Substitutions in an antibody Fv directed at the HTH domain of human Tigger transposable element-derived protein 3

The binder covers a mostly helical surface on the CENPB-type helix-turn-helix (HTH) domain of human Tigger transposable element-derived protein 3, where nonpolar side chains lie alongside charged ones. All structures and binding changes described here are computational predictions, not experimental observations.

Target sequence: ERKRKRESKYSGIDEALLCWYHIARAKAWDVTGPMLLHKAKELADIMGQDFVPSIGWLVRWKRRNNVGFGA

Starting Fv: VH: QVQLVQSGAEVKKPGASVKVSCKAFGYTFTKHQIHWVRQAPGQGLEWVGWIHLKSGLANYAQKFQGRVTMTRDTSISTAYMELSRLRSDDTAVYYCARLRYSKGGNGIWGQGTMVTVSS VL: DIQMTQSPSSVSASVGDRVTIACRASESIFLVLNWYQQRPGKAPQLLIYAATYRLSGVPSRFSGSGSGTDFTLTINSLQPEDFATYYCQQIMFLPYTFGGGTKLEIK

A model of the two together, with the target as the first chain:
């Protein structure tokens, strides 16, 4: 019935990066893949995650969040 | 143990420059950023800038742009902050800090370096 | 630049009291916020990262909450060692700005 309240190791990073991405785009920044990957690594570190985002992870993140299709 | 050790206190005259060092122990130096934060006597914390230790690229708060330079020497695991054209309101304790986490590490701060600018 | 507004700037309280410190960001920073404790003459020490997670070794009487723009640090049942200055800091967008601090003093 009720699983653990907190999700596993990745739940916060996806949302944090998406939030960052949308705010950066609203500020008219030219957000590149390397910028996204760097920010993802920074967020994982800041949020206390053991995980280090990779290029492969970023590709999957973009797919999950429909980032970059119309760009 | 992971730690950041800073150079000793400095007394300077207005118009001079100061260079503060920050030596890292107990972790791979180039995998992280070093942030510099200052605190004037009786005041709050103020972010000065950061340097990416692998690339040497730095970013500075607008207030310090043009007067601050952040560098590093990877062979001795040491980051530096140099502040030029000193004014009396630059009197502060200057901290170096690793504000991001890595596995097995938490945010760590140097002990601080007092810089006093007096005429 | 994202402005971080802390309130109150100071608070007087007694041992055993519950204290709440607020921090407001001028733009959303999601959960990317740290809380620090600074004792007089010492470097700041991290208490809470990602808005709500206590660093290992930090007593459970410290808790953080909030997301987006509004955040709080709560200290339940104050102890003598808790009288210090507390800072929030956003680490979402450069420059990584601090709040102005909240000095917690013994009544």
């Amino acid at each position: 019935e009720r699983k653990r309240k907190r999700e596993s190791k990745y739940s916060g990073i996806d949302e944090a990066l998406l939030c960052w991405y949308h705010i950066a785009r609203a500020k008219a920044w030219d957000v590149t893949g390397p910028m996204l990957l760097h920010k993802a690594k920074e967020l994982a570190d800041i949020m206390g995650q053991d995980f280090v985002p990779s290029i492969g992870w970023l590709v999957r993140w973009k797919r999950r969040n429909n980032v970059g299709f119309g760009a | 143990q992971v730690q950041l050790v800073q150079s000793g206190a400095e007394v300077k005259k207005p118009g001079a420059s100061v260079k503060v060092s920050c030596k890292a122990f107990g972790y791979t130096f180039t995998k992280h950023q070093i942030h510099w934060v200052r605190q004037a006597p009786g005041q709050g914390l103020e972010w000065v800038g950061w340097i990416h230790l692998k690339s040497g690229l730095a970013n500075y708060a607008q207030k310090f742009q043009g007067r601050v330079t952040m560098t590093r020497d990877t062979s001795i695991s040491t980051a530096y902050m140099e502040l030029s054209r000193l004014r009396s309101d630059d009197t502060a304790v200057y901290y170096c800090a690793r504000l991001r986490y890595s596995k097995g590490g938490n945010g760590i701060w140097g002990q601080g370096t007092m810089v006093t600018v007096s005429s | 630049d994202i402005q971080m507004t802390q309130s109150p700037s100071s608070v007087s309280a007694s041992v055993g009291d519950r204290v709440t410190i607020a921090c407001r960001a001028s733009e959303s920073i999601f959960l990317v916020l740290n809380w620090y404790q600074q004792r007089p003459g010492k470097a700041p020490q991290l208490l809470i990262y990602a808005a709500t997670y206590r660093l290992s070794g930090v007593p459970s009487r410290f808790s953080g909450s909030g997301s987006g723009t509004d955040f709080t640090l709560t200290i339940n049942s104050l102890q003598p060692e808790d009288f210090a200055t507390y800072y929030c800091q956003q680490i979402m967008f450069l420059p990584y700005t601090f709040g102005g601090g909240t000095k917690l003093e013994i009544k």

Binder residues are marked HC (heavy chain) or LC (light chain), and unmarked residues belong to the target. Numbering is sequential along each chain. Each candidate is compared with the parent sequence, the best design up to that point.

1. The binder with HC Arg100 to Asn, LC Glu27 to Lys and LC Tyr96 to Ile is expected to bind less avidly than the parent sequence, which is retained. In the parent, HC Arg100 forms a salt bridge with Asp45, LC Glu27 forms another with Lys27, and LC Tyr96 hydrogen-bonds to Glu42. The candidate cannot be placed reliably on the target. Loss of these polar pairings is a plausible cause, but no substitution can be singled out.

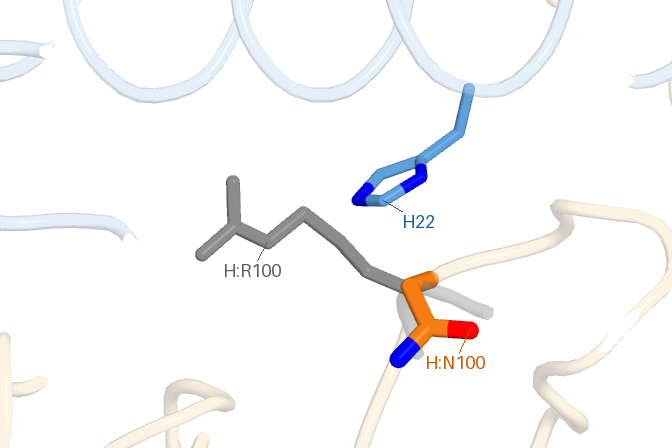
HC Arg100 to Asn, with the parent overlaid on the new pose, shows the old side chain in gray, the new in orange and target His22 in blue. Dashes in these pictures mark polar contacts in a single prediction; the description keeps to bonds found in a majority of the models.

2. Introducing LC Phe93 to Met in CDR-L3 raises predicted affinity, and this candidate becomes the parent sequence. Methionine keeps the ring's contacts with Trp20, Ile23 and Trp29 and adds Ala24. An aliphatic side chain may settle against this nonpolar patch more easily than a rigid ring. Elsewhere, HC Gln33 replaces LC Tyr96 as the hydrogen-bond partner of Glu42, and LC Glu27 loses its salt bridge.

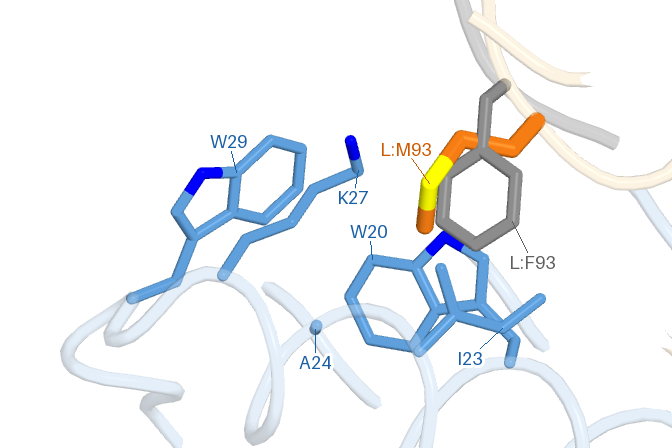
LC Phe93 to Met is shown with target Trp20, Ile23, Ala24, Lys27 and Trp29.

3. LC Met93 to Val is probably indistinguishable from the parent sequence in modelled binding and is not adopted. Valine gives up Ala24 but still meets Trp20, Ile23 and Trp29. This suggests that aliphatic character matters more here than reaching Ala24.

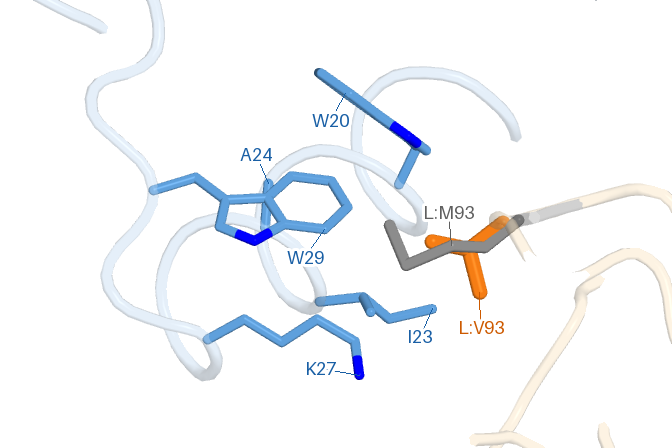
LC Met93 to Val is shown with target Trp20, Ile23, Ala24, Lys27 and Trp29.

4. The binder with LC Ser28 to Leu in CDR-L1 is predicted to bind about as avidly as the parent sequence, which stands. Both side chains only graze Cys19 and Ile23, so the added nonpolar bulk probably finds little surface to bury.

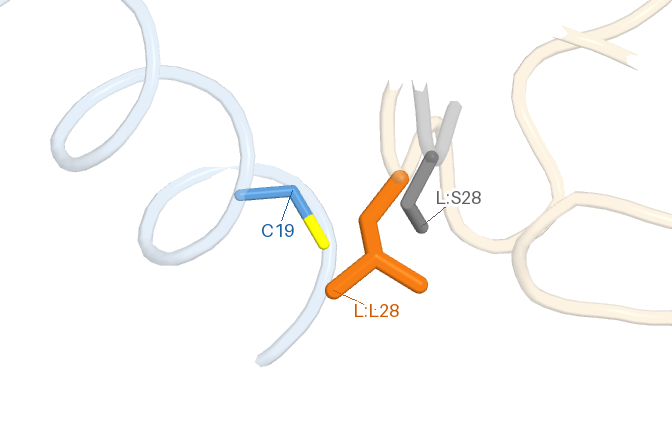
LC Ser28 to Leu is shown with target Cys19.

5. Introducing HC Tyr101 to Asn, LC Met92 to Trp and LC Met93 to Phe lowers predicted affinity, and the parent sequence is kept. HC Asn101 loses the tyrosine's contact with Gly48. LC Trp92 trades Ala16 for Leu43 and adds a backbone hydrogen bond to Trp20, while LC Phe93 extends to Lys27. HC Arg100 also loses its salt bridge with Asp45. Adjacent aromatic rings may shift the binder's seating, and the return to LC Phe93 undoes a favorable change, but the separate effects are unresolved.

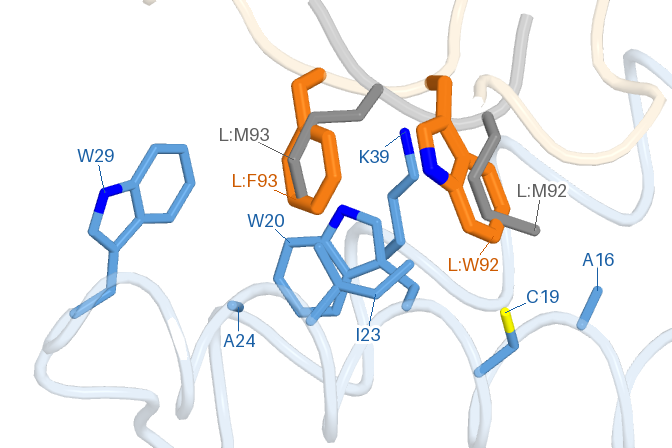
LC Met92 to Trp and LC Met93 to Phe are shown with target residues including Cys19, Trp20, Ile23, Trp29 and Lys39.

6. Pairing HC Lys103 to Ser with LC Met92 to Leu gives probably tighter binding in the model, and both enter the parent sequence. HC Ser103 forfeits the lysine's salt bridge with Asp50 and makes no lasting contact. LC Leu92 still rests on Cys19 and Trp20 and keeps the backbone hydrogen bond to Lys39, but leaves Ala16 in this structure. These contacts do not explain the gain, though they suggest that the Asp50 salt bridge is dispensable.

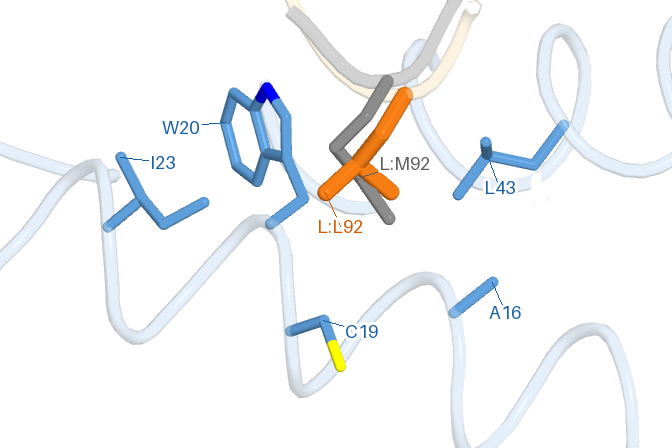
LC Met92 to Leu is shown with target Ala16, Cys19, Trp20, Ile23 and Leu43.

7. The binder with LC Phe30 to Ala in CDR-L1 is expected to bind about as avidly as the parent sequence, which is unchanged. Alanine stays against Glu15 and Ala16 but cannot reach Gly12 or Met47. The ring's wider coverage therefore appears to contribute little.

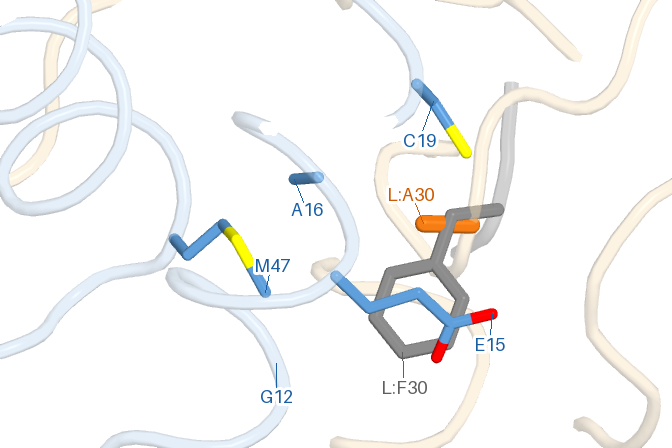
LC Phe30 to Ala is shown with target Gly12, Glu15, Ala16, Cys19 and Met47.

8. Introducing HC Gln33 to Lys, LC Phe30 to Ala and LC Tyr53 to Ser raises predicted affinity, and all three are carried forward. In CDR-H1, HC Lys33 forms a salt bridge with Glu42, which the glutamine only brushes. LC Ala30 again keeps Glu15 and Ala16, and neither side chain at LC position 53 engages the target steadily. HC Ser102 also gains backbone hydrogen bonds with Asp45. Since LC Ala30 alone is neutral, the new charge pair is an attractive explanation, although it is not tested separately.

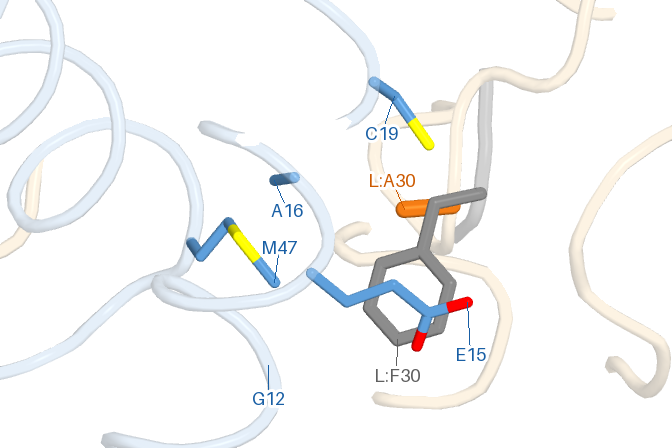
LC Phe30 to Ala is shown in this candidate with target Gly12, Glu15, Ala16, Cys19 and Met47.

9. The combination of LC Ala30 to Leu, LC Val32 to Met and LC Leu92 to Glu is predicted to bind far more loosely than the parent sequence and is discarded. In the parent, LC Ala30 meets Glu15 and Ala16, LC Val32 meets Leu43, and LC Leu92 lies on Ala16, Cys19 and Trp20. No dependable binding geometry emerges for the candidate. Burying a carboxylate against that nonpolar surface would be costly, making LC Glu92 the leading suspect, but the other substitutions may contribute.

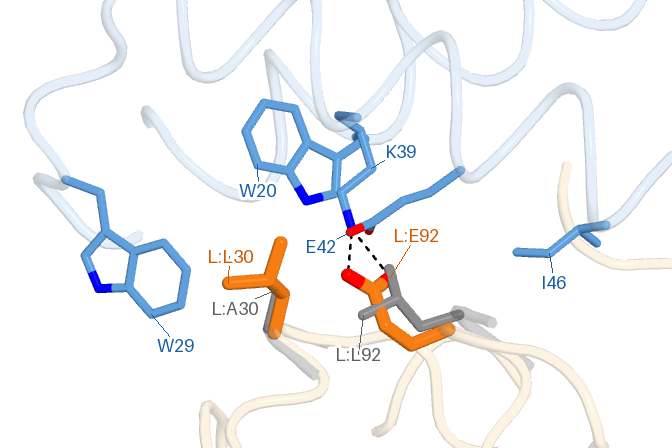
LC Leu92 to Glu and LC Ala30 to Leu are shown, the parent overlaid on the new pose, with target Trp20, Trp29, Lys39, Glu42 and Ile46.

10. The binder with HC Tyr101 to Asn and LC Ala30 to Val is expected to bind about as avidly as the parent sequence, so neither is kept. HC Asn101 loses the tyrosine's contact with Asp45, and HC Ser102 loses its hydrogen bonds to that residue. LC Val30 adds Cys19, and HC Arg100 hydrogen-bonds to the Ile46 backbone, which may offset the losses.

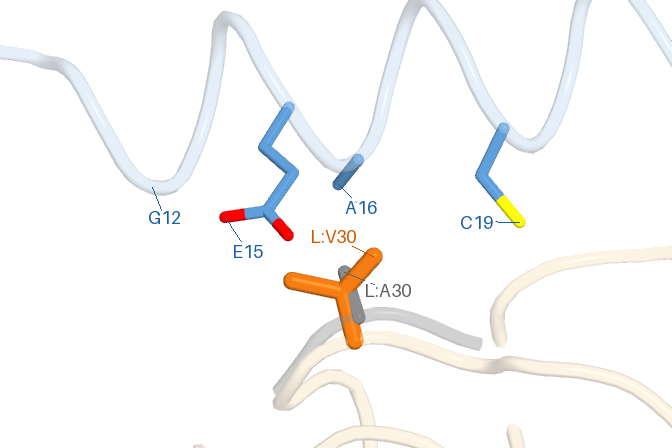
LC Ala30 to Val is shown with target Gly12, Glu15, Ala16 and Cys19.

11. Introducing LC Ala30 to Tyr and LC Tyr96 to Trp leaves predicted affinity about level, and the parent sequence stands. LC Tyr30 adds Gly12, Met47 and a hydrogen bond to the Ser11 backbone. LC Trp96 loses the tyrosine's marginal contact with Lys39 and Glu42, while CDR-H3 gives up backbone hydrogen bonds with Asp45. As in candidate 7, a ring at LC position 30 brings no evident advantage.

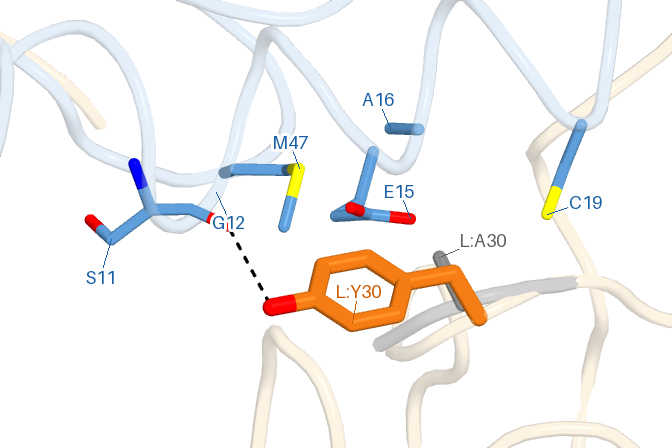
LC Ala30 to Tyr is shown with target Ser11, Gly12, Glu15, Ala16, Cys19 and Met47.

12. The set HC Lys33 to Asn, HC Ser103 to Phe and LC Val32 to Ile is probably indistinguishable from the parent sequence in computed binding and is not adopted. HC Phe103 spreads over Gly48, Gln49 and Asp50, whereas the serine only skims Asp45. LC Ile32 reaches beyond Leu43 to Ala16, Ile46 and Met47. HC Asn33 loses the Glu42 salt bridge, but HC Arg100 takes it over, so this exchange or the extra packing may mask the lysine's value.

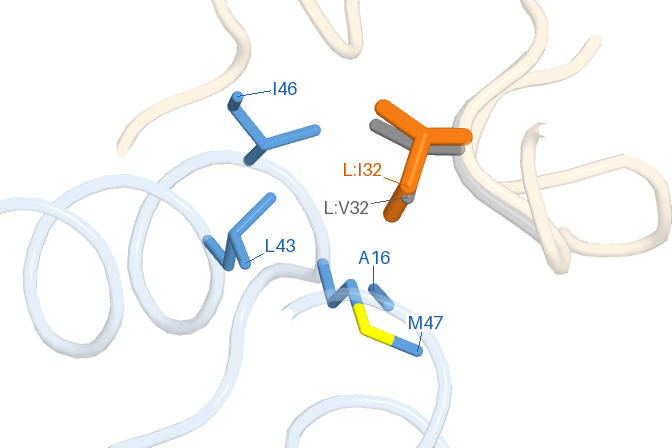
LC Val32 to Ile is shown with target Ala16, Leu43, Ile46 and Met47.

13. The binder with HC Tyr101 to Val and HC Ser102 to His is predicted to bind about as avidly as the parent sequence, which is retained. Both CDR-H3 positions let go of Asp45. HC Val101 lightly touches Ile46 and Gly48, and HC His102 lies against Asp50 and hydrogen-bonds to the Gln49 backbone. HC Arg100 regains its Asp45 salt bridge, so the loop seems to exchange one polar arrangement for a comparable one.

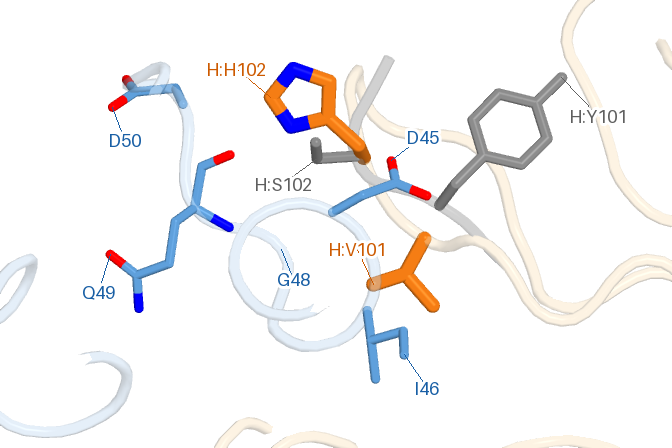
HC Ser102 to His and HC Tyr101 to Val are shown with target Asp45, Ile46, Gly48, Gln49 and Asp50.

14. Introducing HC Ser102 to Ala, HC Gly105 to Ala and LC Val32 to Tyr roughly preserves predicted affinity, and the parent sequence is unchanged. HC Ala102 loses the hydrogen bonds to Asp45, and HC position 105 has no persistent contact either way. LC Tyr32 adds Ala16, Ile46, Met47 and a hydrogen bond to the Leu43 backbone. However, LC Tyr49 leaves Met47 and LC Ile91 leaves Ile46, so the ring may largely take over surface already covered.

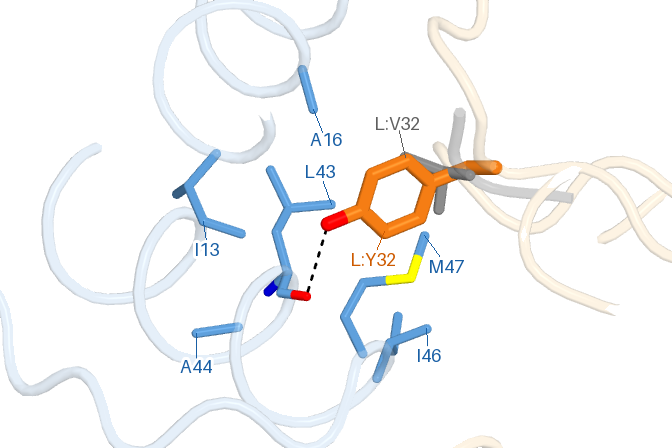
LC Val32 to Tyr is shown with target Ile13, Ala16, Leu43, Ala44, Ile46 and Met47.

15. Combining HC Arg100 to Asn, HC Tyr101 to Thr and LC Ile91 to Leu gives probably tighter binding in the model, and all three are adopted. HC Asn100 rests against Asp45, whereas the arginine only grazes Gly48. HC Thr101 replaces the tyrosine's packing on Asp45 with a backbone-to-backbone hydrogen bond, and also hydrogen-bonds to the main chain of Ile46 and Gly48. LC Leu91 keeps the Ile46 contact. Short polar side chains may let CDR-H3 fit closely around the end of this helix, although no substitution is isolated. HC Asn100, also present in candidate 1, is evidently tolerated in this setting.

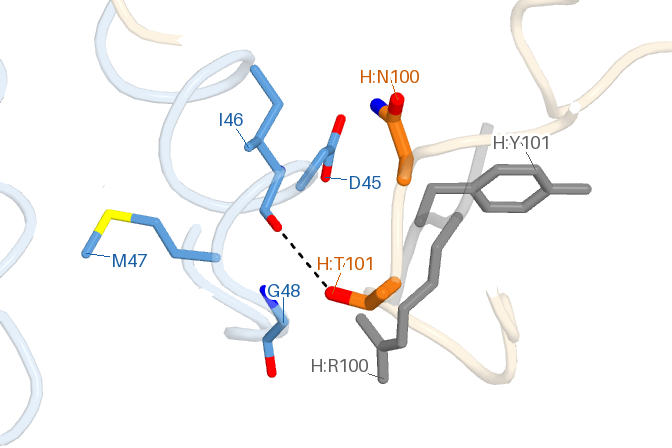
HC Tyr101 to Thr and HC Arg100 to Asn are shown with target Asp45, Ile46, Met47 and Gly48.

Candidate 15, which also carries the substitutions of candidates 2, 6 and 8, is the best design overall. It is predicted to bind far better than the starting Fv, and its interface is modelled with confidence.

Final Fv: VH: QVQLVQSGAEVKKPGASVKVSCKAFGYTFTKHKIHWVRQAPGQGLEWVGWIHLKSGLANYAQKFQGRVTMTRDTSISTAYMELSRLRSDDTAVYYCARLNTSSGGNGIWGQGTMVTVSS VL: DIQMTQSPSSVSASVGDRVTIACRASESIALVLNWYQQRPGKAPQLLIYAATSRLSGVPSRFSGSGSGTDFTLTINSLQPEDFATYYCQQLLMLPYTFGGGTKLEIK

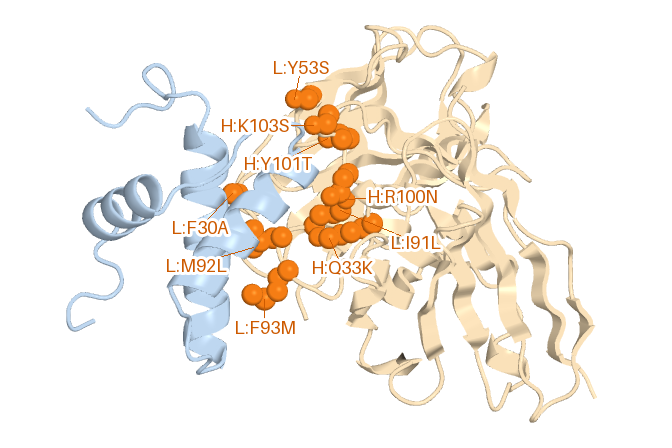
The final complex is shown with the target in pale blue, the binder in pale orange and side chains that differ from the start as orange spheres.

On the target's nonpolar face, the predictions favor aliphatic side chains in CDR-L3: LC Leu91 on Ile46, LC Leu92 on Ala16, Cys19 and Trp20 with its backbone bonded to Lys39, and LC Met93 or LC Val93 on Trp20, Ile23 and Trp29. LC Val32, LC Tyr49 and LC Ala50 complete the cover around Leu43 and Met47. Along the acidic edge, they favor designs with a positive partner for Glu42, here HC Lys33, and short polar residues at HC positions 100 to 102, where threonine and serine hydrogen-bond to Asp45 and the adjoining backbone. Extra bulk at LC positions 28, 30 and 32 brings no evident predicted gain. The predictions disfavor phenylalanine at LC position 93 and, judging only from combined substitutions, glutamate or tryptophan at LC position 92 and the removal of several polar pairings at once.